# Refining a minibinder against a Lactobacillaceae MmcQ/YjbR family protein

The surface covered by this binder is built from two helices and nearby loops, where hydrophobic side chains lie among acidic ones. It belongs to an MmcQ/YjbR family DNA-binding protein from Lactobacillaceae. All structures and binding effects described here were predicted by computer, and none was measured in a laboratory.

Target sequence: MTRADIISYCVNEYNAVVDHPFKHYPHYAAIRHPNGKWFALVLDVPADRLGRNGHEVLDVVDLKVDPELNAILQEQPGFLPGYHMNKTHWISAVLPDWNTVDQLADLIEGSFNATK

Starting binder, 73 residues: EELIIKKVKKIFKKNKDDPEEVYRELKKLVKEEQKLAKAAGEAPSDAIQQLVIILLAAKRMADRAQERADEER

Structure prediction before any mutation:
């Protein structure tokens, strides 16, 4: 699964606004409510920074999630503590580990609703 | 794997009209299975991963049921 898949889903389902507000990280994308508040952050991260072998750059999406569910998710492959975020309230999904947006759609909705 | 599926089916059958209880019971099941895998020194299985996906869907259903109840007040 790619960042384009996530971005398209959020635009189509939530009328999301996408921008690149990080001058020093031009590939980081903020996915926002129409009112401008973001609910997802897409990051490009070298694999070794995620504790993996190799140097390929992997896309992750940061999503807001309640602490109890977050603790459950962080024990599973494909999830990591929120990269660059509060690690109690945010989870990172490593996009190459997932096949379809449908696998993450419920989490995306949770983040959208938690950030209104 | 088949035992986990039976437990999931039992949770849904027992609580078919109560999505919040389904979510609560599935959370409990996921935590138990994660604990057993850690005690055995094993990586999480495909079955536990599938169970987590089901848990996320149950969370969504419970949240939507609560929103609908709030609107009818």
């Amino acid at each position: 699964m790619t960042r384009a898949d996530i971005i398209s889903y959020c635009v189509n389902e939530y009328n999301a606004v996408v921008d690149h507000p990080f001058k020093h990280y031009p590939h980081y994308a903020a996915i926002r409510h129409p009112n401008g508040k973001w609910f997802a952050l897409v990051l490009d991260v070298p694999a070794d920074r995620l504790g993996r072998n190799g140097h390929e750059v992997l896309d992750v999406v940061d999503l807001k999630v309640d602490p109890e569910l977050n603790a459950i998710l962080q024990e599973q492959p494909g999830f990591l503590p929120g990269y660059h975020m509060n690690k109690t309230h945010w989870i990172s999904a490593v996009l190459p580990d997932w096949n379809t947006v449908d696998q993450l759609a419920d989490l995306i909705e949770g983040s959208f609703n938690a950030t209104k | 794997e088949e035992l986990i599926i039976k437990k999931v089916k039992k949770i849904f059958k027992k609580n078919k009209d109560d999505p919040e209880e389904v979510y609560r019971e599935l959370k409990k099941l996921v935590k138990e299975e994660q604990k057993l895998a850690k005690a055995a020194g094993e990586a999480p299985s495909d079955a536990i991963q599938q169970l987590v996906i089901i848990l996320l869907a149950a969370k969504r259903m419970a949240d939507r049921a609560q929103e609908r109840a709030d609107e009818e007040r």

In the starting model, the binder's second helix lay along target Glu68, Ile72 and Glu75. Its third helix covered target Leu69 and Leu107 and formed salt bridges with Asp106 and Glu109. Each candidate was made from the incumbent, the best design up to that point, and compared with it. Mutations always refer to the binder.

## 1. L56N + A57K

In the third helix, Leu56 rested against target Leu69 and Leu107, while the backbone of Ala57 hydrogen-bonded to target Asp106.

The candidate ranked far lower than the starting design, which remained the incumbent. No reliable binding arrangement emerged. Placing a polar asparagine against two leucines plausibly removed hydrophobic packing without satisfying the new amide, although the lysine may also have contributed.

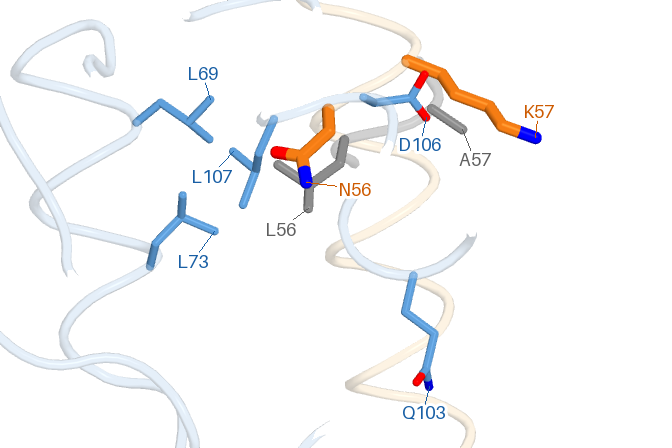
L56N + A57K near target Leu69, Asp106 and Leu107, with old side chains in gray, new ones in orange and target residues in blue. Here and below, any dashes link polar atoms that lie close in one sampled model; the text follows the consensus of the predictions, so the two can differ.

## 2. L55S + A57V

Leu55 lay against target Ile72, and Ala57 again had its backbone hydrogen bond to target Asp106.

This pair scored far below the incumbent and was dropped. The model could not place the binder with confidence. Serine is too small and polar to cover an isoleucine as leucine does, which offers one explanation, but its effect could not be separated from that of the valine.

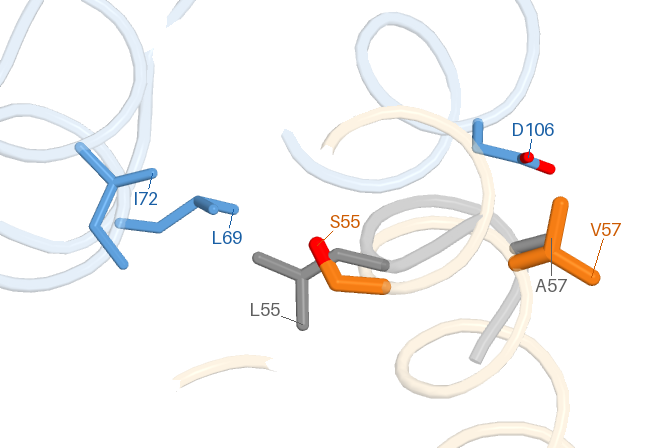
L55S + A57V laid onto the earlier design's pose, with target Leu69, Ile72 and Asp106.

## 3. K27A + L36K + D46E + A57T

Lys27, in the second helix, leaned on target Glu68 and formed a salt bridge with it. Ala57 held target Asp106 through its backbone, whereas Leu36 and Asp46 had no lasting contact with the target.

The combination outperformed the starting design in silico and became the incumbent. Thr57 kept the backbone bond and added a side-chain hydrogen bond to Asp106, a natural pairing of hydroxyl and carboxylate. Ala27 only grazed target Ile72, and Lys36 and Glu46 stayed clear of the target. Binder Glu67 also gained a salt bridge to target Lys116. The threonine may have helped, though it was not tested alone, and the Lys27 salt bridge was evidently dispensable in this setting.

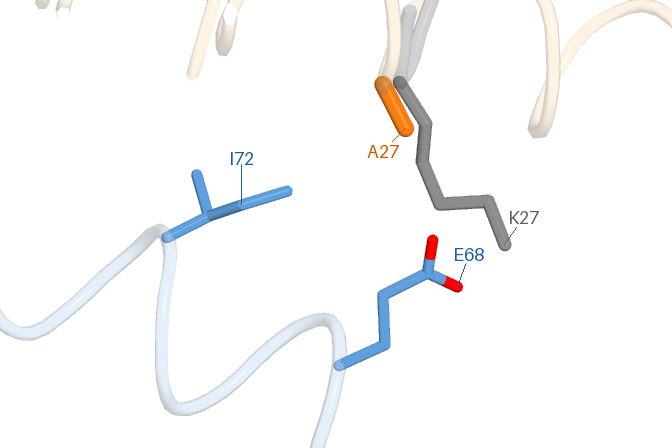
K27A beside target Glu68 and Ile72.

## 4. L3E + L56V

Leu3, in the first helix, made no steady contact with the target. Leu56 occupied the patch formed by target Leu69 and Leu107.

The candidate ranked about level with the incumbent and was not kept. Val56 reached both leucines and also target Asp106, while the backbone bond from Thr57 to Asp106 disappeared. Glu3 stayed off the interface. The patch seemed to accept a shorter side chain that was still hydrophobic.

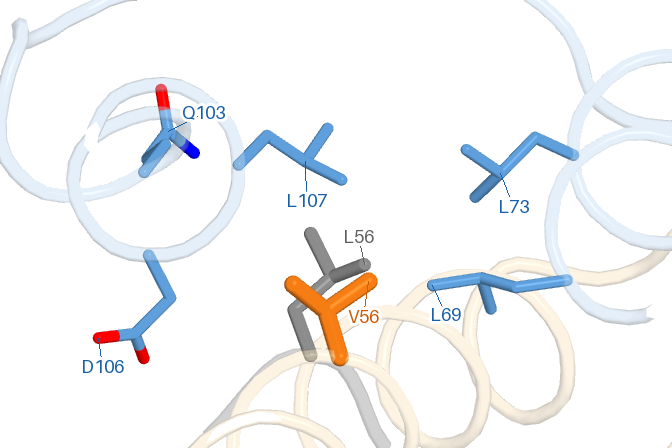
L56V among target Leu69, Leu73, Asp106 and Leu107.

## 5. I53A + L56V + E67M

All three positions lay in the third helix. Ile53 touched target Trp98, Leu56 sat on target Leu69 and Leu107, and Glu67 paired with target Lys116.

These mutations were expected to enhance affinity, and all were carried forward. Ala53 gave up the tryptophan contact, Val56 behaved as in candidate 4, and Met67 settled against target Asn113. Binder Tyr23 came to rest on target Glu68, and Thr57 again lost its backbone bond. Since L56V had brought no gain alongside L3E, the benefit more likely involved Ala53 or Met67, both of which suit a helix well.

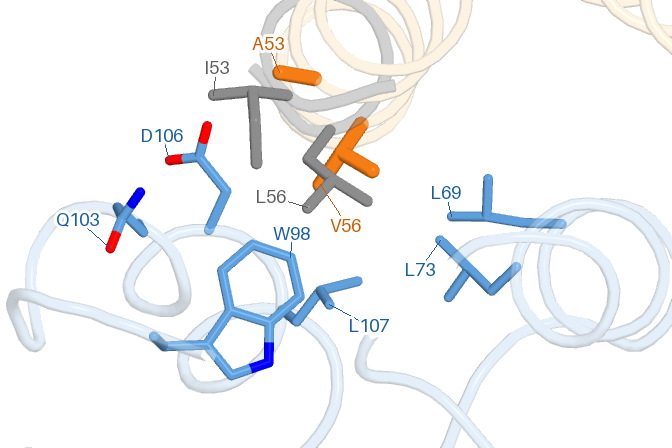
L56V and I53A near target Leu69, Trp98, Asp106 and Leu107.

## 6. A27Q + Q49L + R64H

Ala27 only brushed target Glu68 and Ile72. Gln49 lay against Pro77 in a target loop, and Arg64 formed a salt bridge with target Glu109.

The candidate underperformed in silico, so the incumbent stood. Leu49 preserved the proline contact, but His64, which is usually uncharged, offered Glu109 a hydrogen bond in place of the salt bridge. Gln27 hydrogen-bonded to Glu68, while binder Tyr23 lost its hydrogen bond and packing there and Lys31 lost its packing. The new bond may have come at the expense of better interactions, and the missing charge at position 64 could have added to the cost.

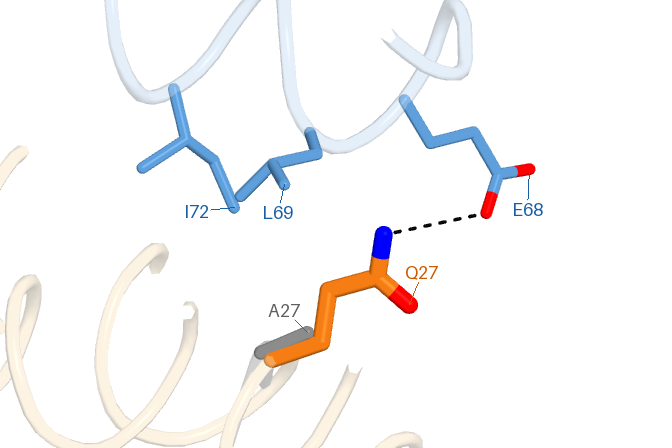
A27Q near target Glu68, Leu69 and Ile72.

## 7. Y23I + V30A + T57F

Tyr23 both lay against target Glu68 and hydrogen-bonded to it. Val30 made glancing contact with target Ile72, and Thr57 hydrogen-bonded to target Asp106.

The result scored below the incumbent and was set aside. Ile23 lost touch with the target and Phe57 hardly reached Asp106, whereas Ala30 packed against Ile72. Binder Gln34 gained a hydrogen bond to target Gln76, and binder Lys59 a salt bridge to target Asp66. Those gains apparently did not offset the removal of hydroxyl groups that had partnered target carboxylates.

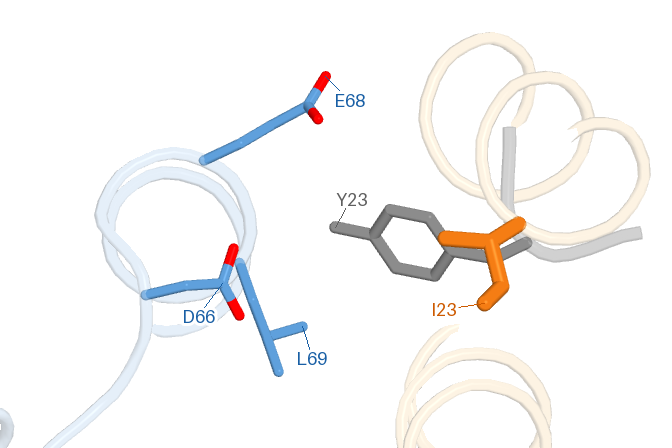
Y23I near target Asp66, Glu68 and Leu69.

## 8. E2K + R73Q

Glu2 and Arg73 sat at opposite ends of the binder, neither in steady contact with the target.

This candidate ranked higher and took over as incumbent. Lys2 and Gln73 did not engage the target either, so the contacts leave the improvement unexplained.

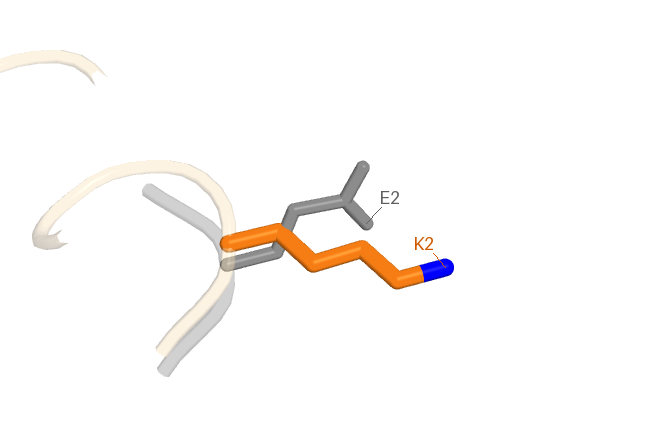
E2K, with no target residue close enough to be drawn.

## 9. R24N + Q34Y

Both positions belonged to the second helix. Arg24 had no regular partner on the target, while Gln34 hydrogen-bonded to the backbone of target Ile72 and packed against Ile72 and Glu75.

The pair was expected to reduce affinity greatly and was discarded. No dependable model of the complex was obtained. A bulky tyrosine probably could not reproduce the glutamine's backbone bond, though asparagine at position 24 might also have weakened the helix.

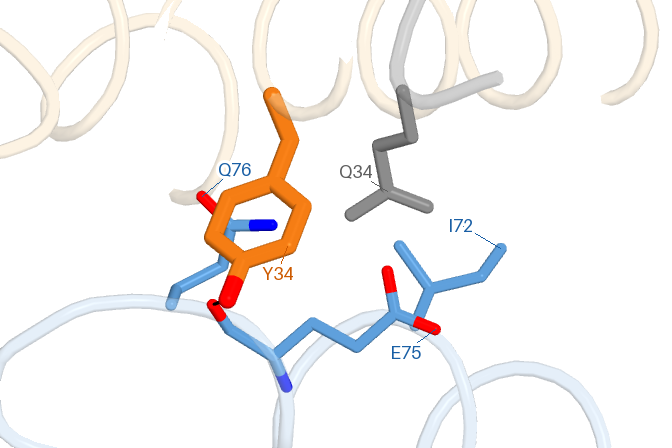
Q34Y beside target Ile72, Glu75 and Gln76.

## 10. F12L + E20K + V30A

Phe12 in the first helix and Glu20 in the second lay off the interface. Val30 just reached target Ile72.

The candidate scored above the incumbent and replaced it. Leu12 and Lys20 made no steady target contacts, but Ala30 packed against Ile72, as it had in candidate 7. A smaller side chain may have let the helices sit more snugly, although the credit could not be assigned to one mutation. The result also suggested that candidate 7 had suffered from its other changes.

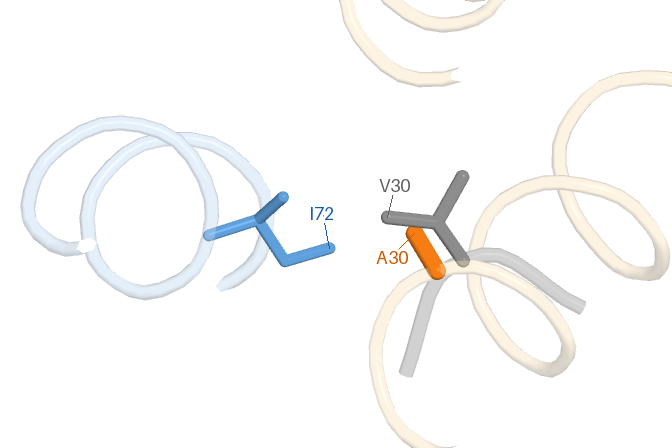
V30A next to target Ile72.

## 11. D17K + Q34E

Asp17 lay in a binder loop with no lasting target contact. Gln34 still lay against target Ile72 and Glu75 and hydrogen-bonded to the Ile72 backbone.

This design ranked far lower, and the incumbent was retained. Its position on the target was too uncertain to read contacts from. Glutamate resembles glutamine in shape, but it cannot ordinarily donate a hydrogen bond to a backbone carbonyl, and it would bring negative charge next to Glu75. Together with candidate 9, this pointed to a need for the amide at position 34, though each candidate carried a second mutation.

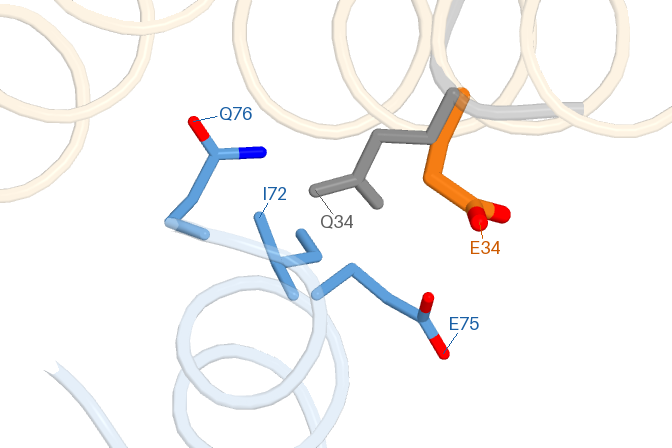
Q34E laid onto the earlier design's pose, with target Ile72, Glu75 and Gln76.

## 12. E1D + I5P

Glu1 at the amino terminus and Ile5 in the first helix had no stable contact with the target.

The candidate outperformed the incumbent in silico, and both mutations were adopted. Asp1 and Pro5 remained off the interface, so no new contact accounted for the gain. Proline usually disrupts helices but is often tolerated near their start, which may be why it was accommodated here.

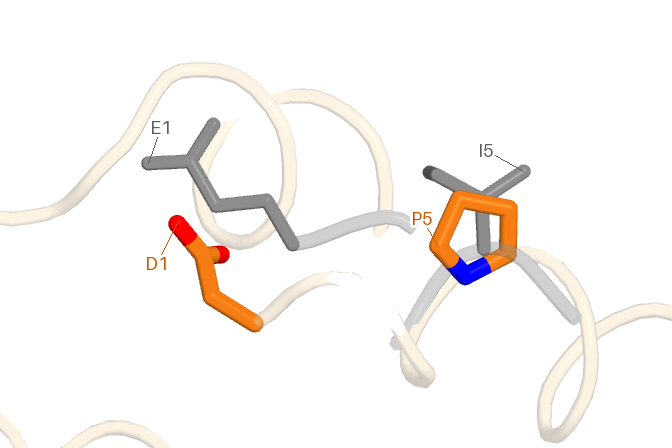
E1D + I5P, with no target residue near enough to be shown.

## 13. L3E + K10S

Leu3 and Lys10, both in the first helix, lacked steady partners on the target.

Predicted affinity was essentially unchanged, and the incumbent stayed. Glu3 and Ser10 made no lasting contacts either. As in candidate 4, glutamate at position 3 appeared to be tolerated without evident benefit.

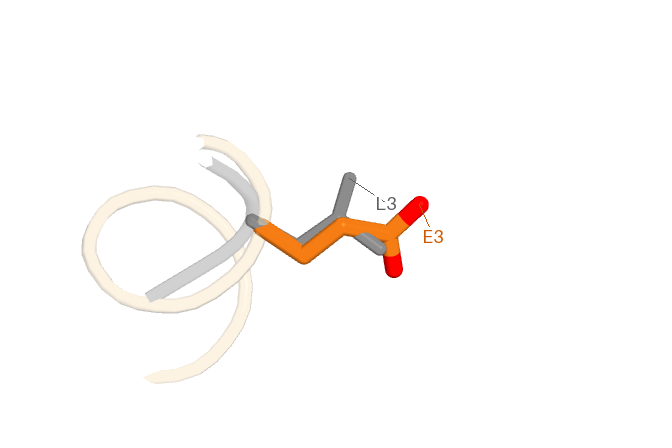
L3E, with no target residue in drawing range.

## 14. I54T + E72A

Binder Ile54 and Glu72 belonged to the third helix, but neither touched the target consistently.

The candidate scored about the same as the incumbent and was not carried forward. Thr54 and Ala72 were likewise uninvolved. Although Thr54 adjoined the interface residue Leu55, neighbors in a helix point in different directions, which may explain the tolerance.

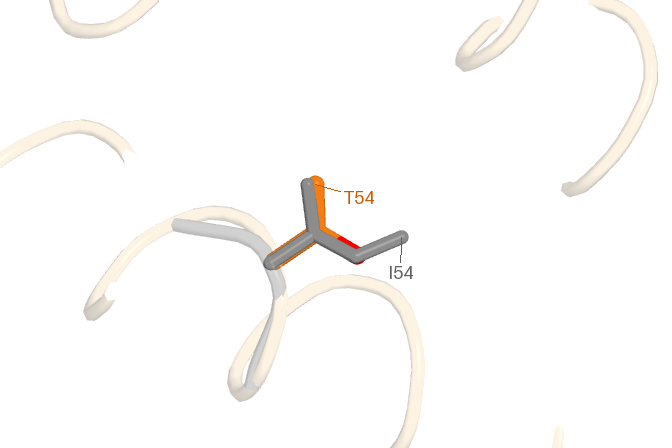
I54T, with no target residue close enough to appear.

## 15. K59Y + M67L

Lys59 stretched across target Asp66 and Leu69, and Met67 rested on target Asn113.

These substitutions were expected to reduce affinity and were rejected. Tyr59 kept the lysine's packing and added a hydrogen bond to the Asp66 backbone. Leu67 still touched Asn113, to which binder Asp63 gained a hydrogen bond. However, binder Val56 lost its packing against target Leu69, as did binder Tyr23 against target Glu68. The ring may have nudged the binder away from those contacts, and it removed a positive charge beside an aspartate. A contribution from Leu67 could not be excluded.

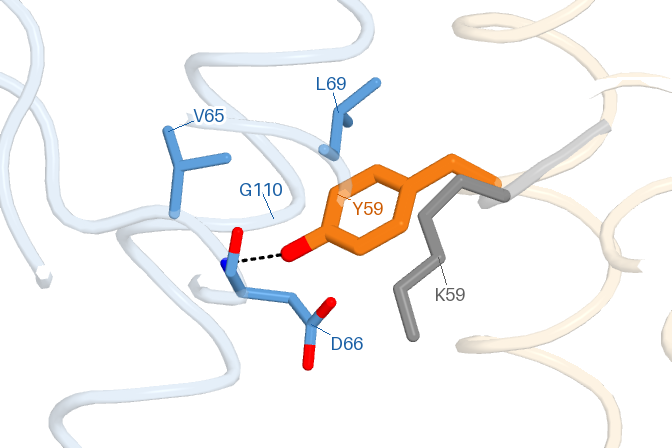
K59Y near target Val65, Asp66, Leu69 and Gly110.

## 16. E21Q + E25D + E71A

Glu21 and Glu25 in the second helix and Glu71 in the third had no persistent target contacts.

The candidate ranked roughly even with the incumbent, which was kept. None of the replacements engaged the target. Trimming negative charge at these positions seemed to matter little, despite the acidic binding site.

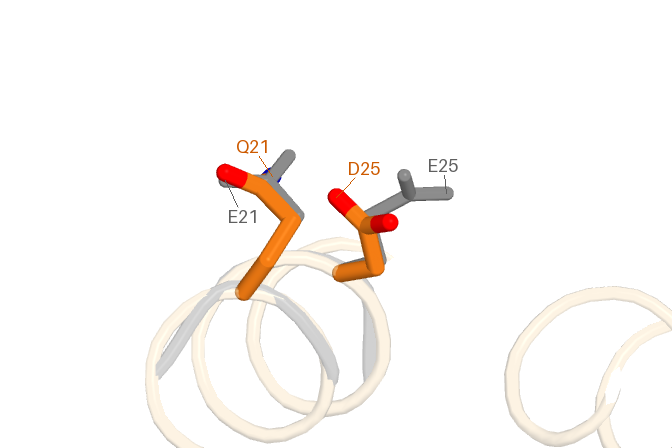
E21Q and E25D, with no target residue nearby to draw.

## The best design and what this target wants

Candidate 12 was the best overall, combining the mutations of candidates 3, 5, 8, 10 and 12. It ranked far higher than the starting design, and its interface was predicted with confidence.

Final binder: DKLIPKKVKKILKKNKDDPKEVYRELAKLAKEEQKKAKAAGEAPSEAIQQLVAILVTAKRMADRAQMRADEEQ

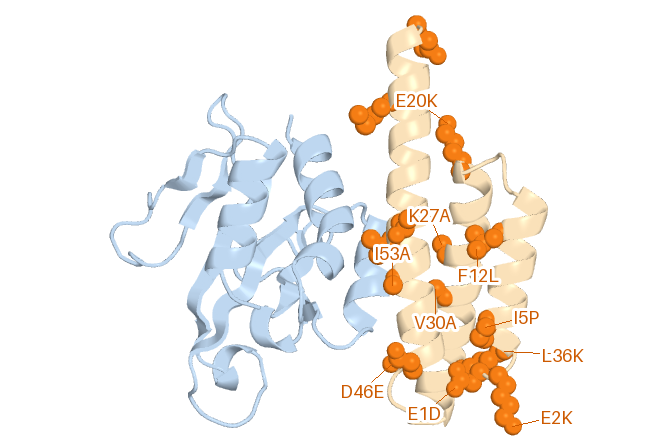
The whole final complex, with the target in pale blue, the binder in pale orange and side chains that differ from the start as orange spheres.

The predictions favor a hydrophobic center, with binder Val52, Leu55 and Val56 covering target Leu69, Ile72 and Leu107 between them. Leucine or valine suited position 56, and a small alanine fitted against Ile72 at position 30. At the edges, binder Pro44 and Gln49 covered target Pro77, and Met67 lay against target Asn113.

Around that center, the models favor hydrogen-bond donors and positive charges facing the target's acids. Binder Tyr23 and Lys31 met Glu68, Lys38 met Glu75, and Lys59 lay over Asp66. Thr57 and Arg60 held Asp106, while Arg60 and Arg64 paired with Glu109. Binder Gln34, with its bond to the target Ile72 backbone, looked especially worth preserving.

The predictions argue against polar residues at positions 55 and 56, replacing the amide at 34, and removing the hydroxyls at 23 and 57 or the charges at 59 and 64. An added hydrogen bond was no guarantee of a higher rank when existing packing was lost. Because every candidate combined mutations, and some improved without new contacts, these preferences remain inferences to be tested.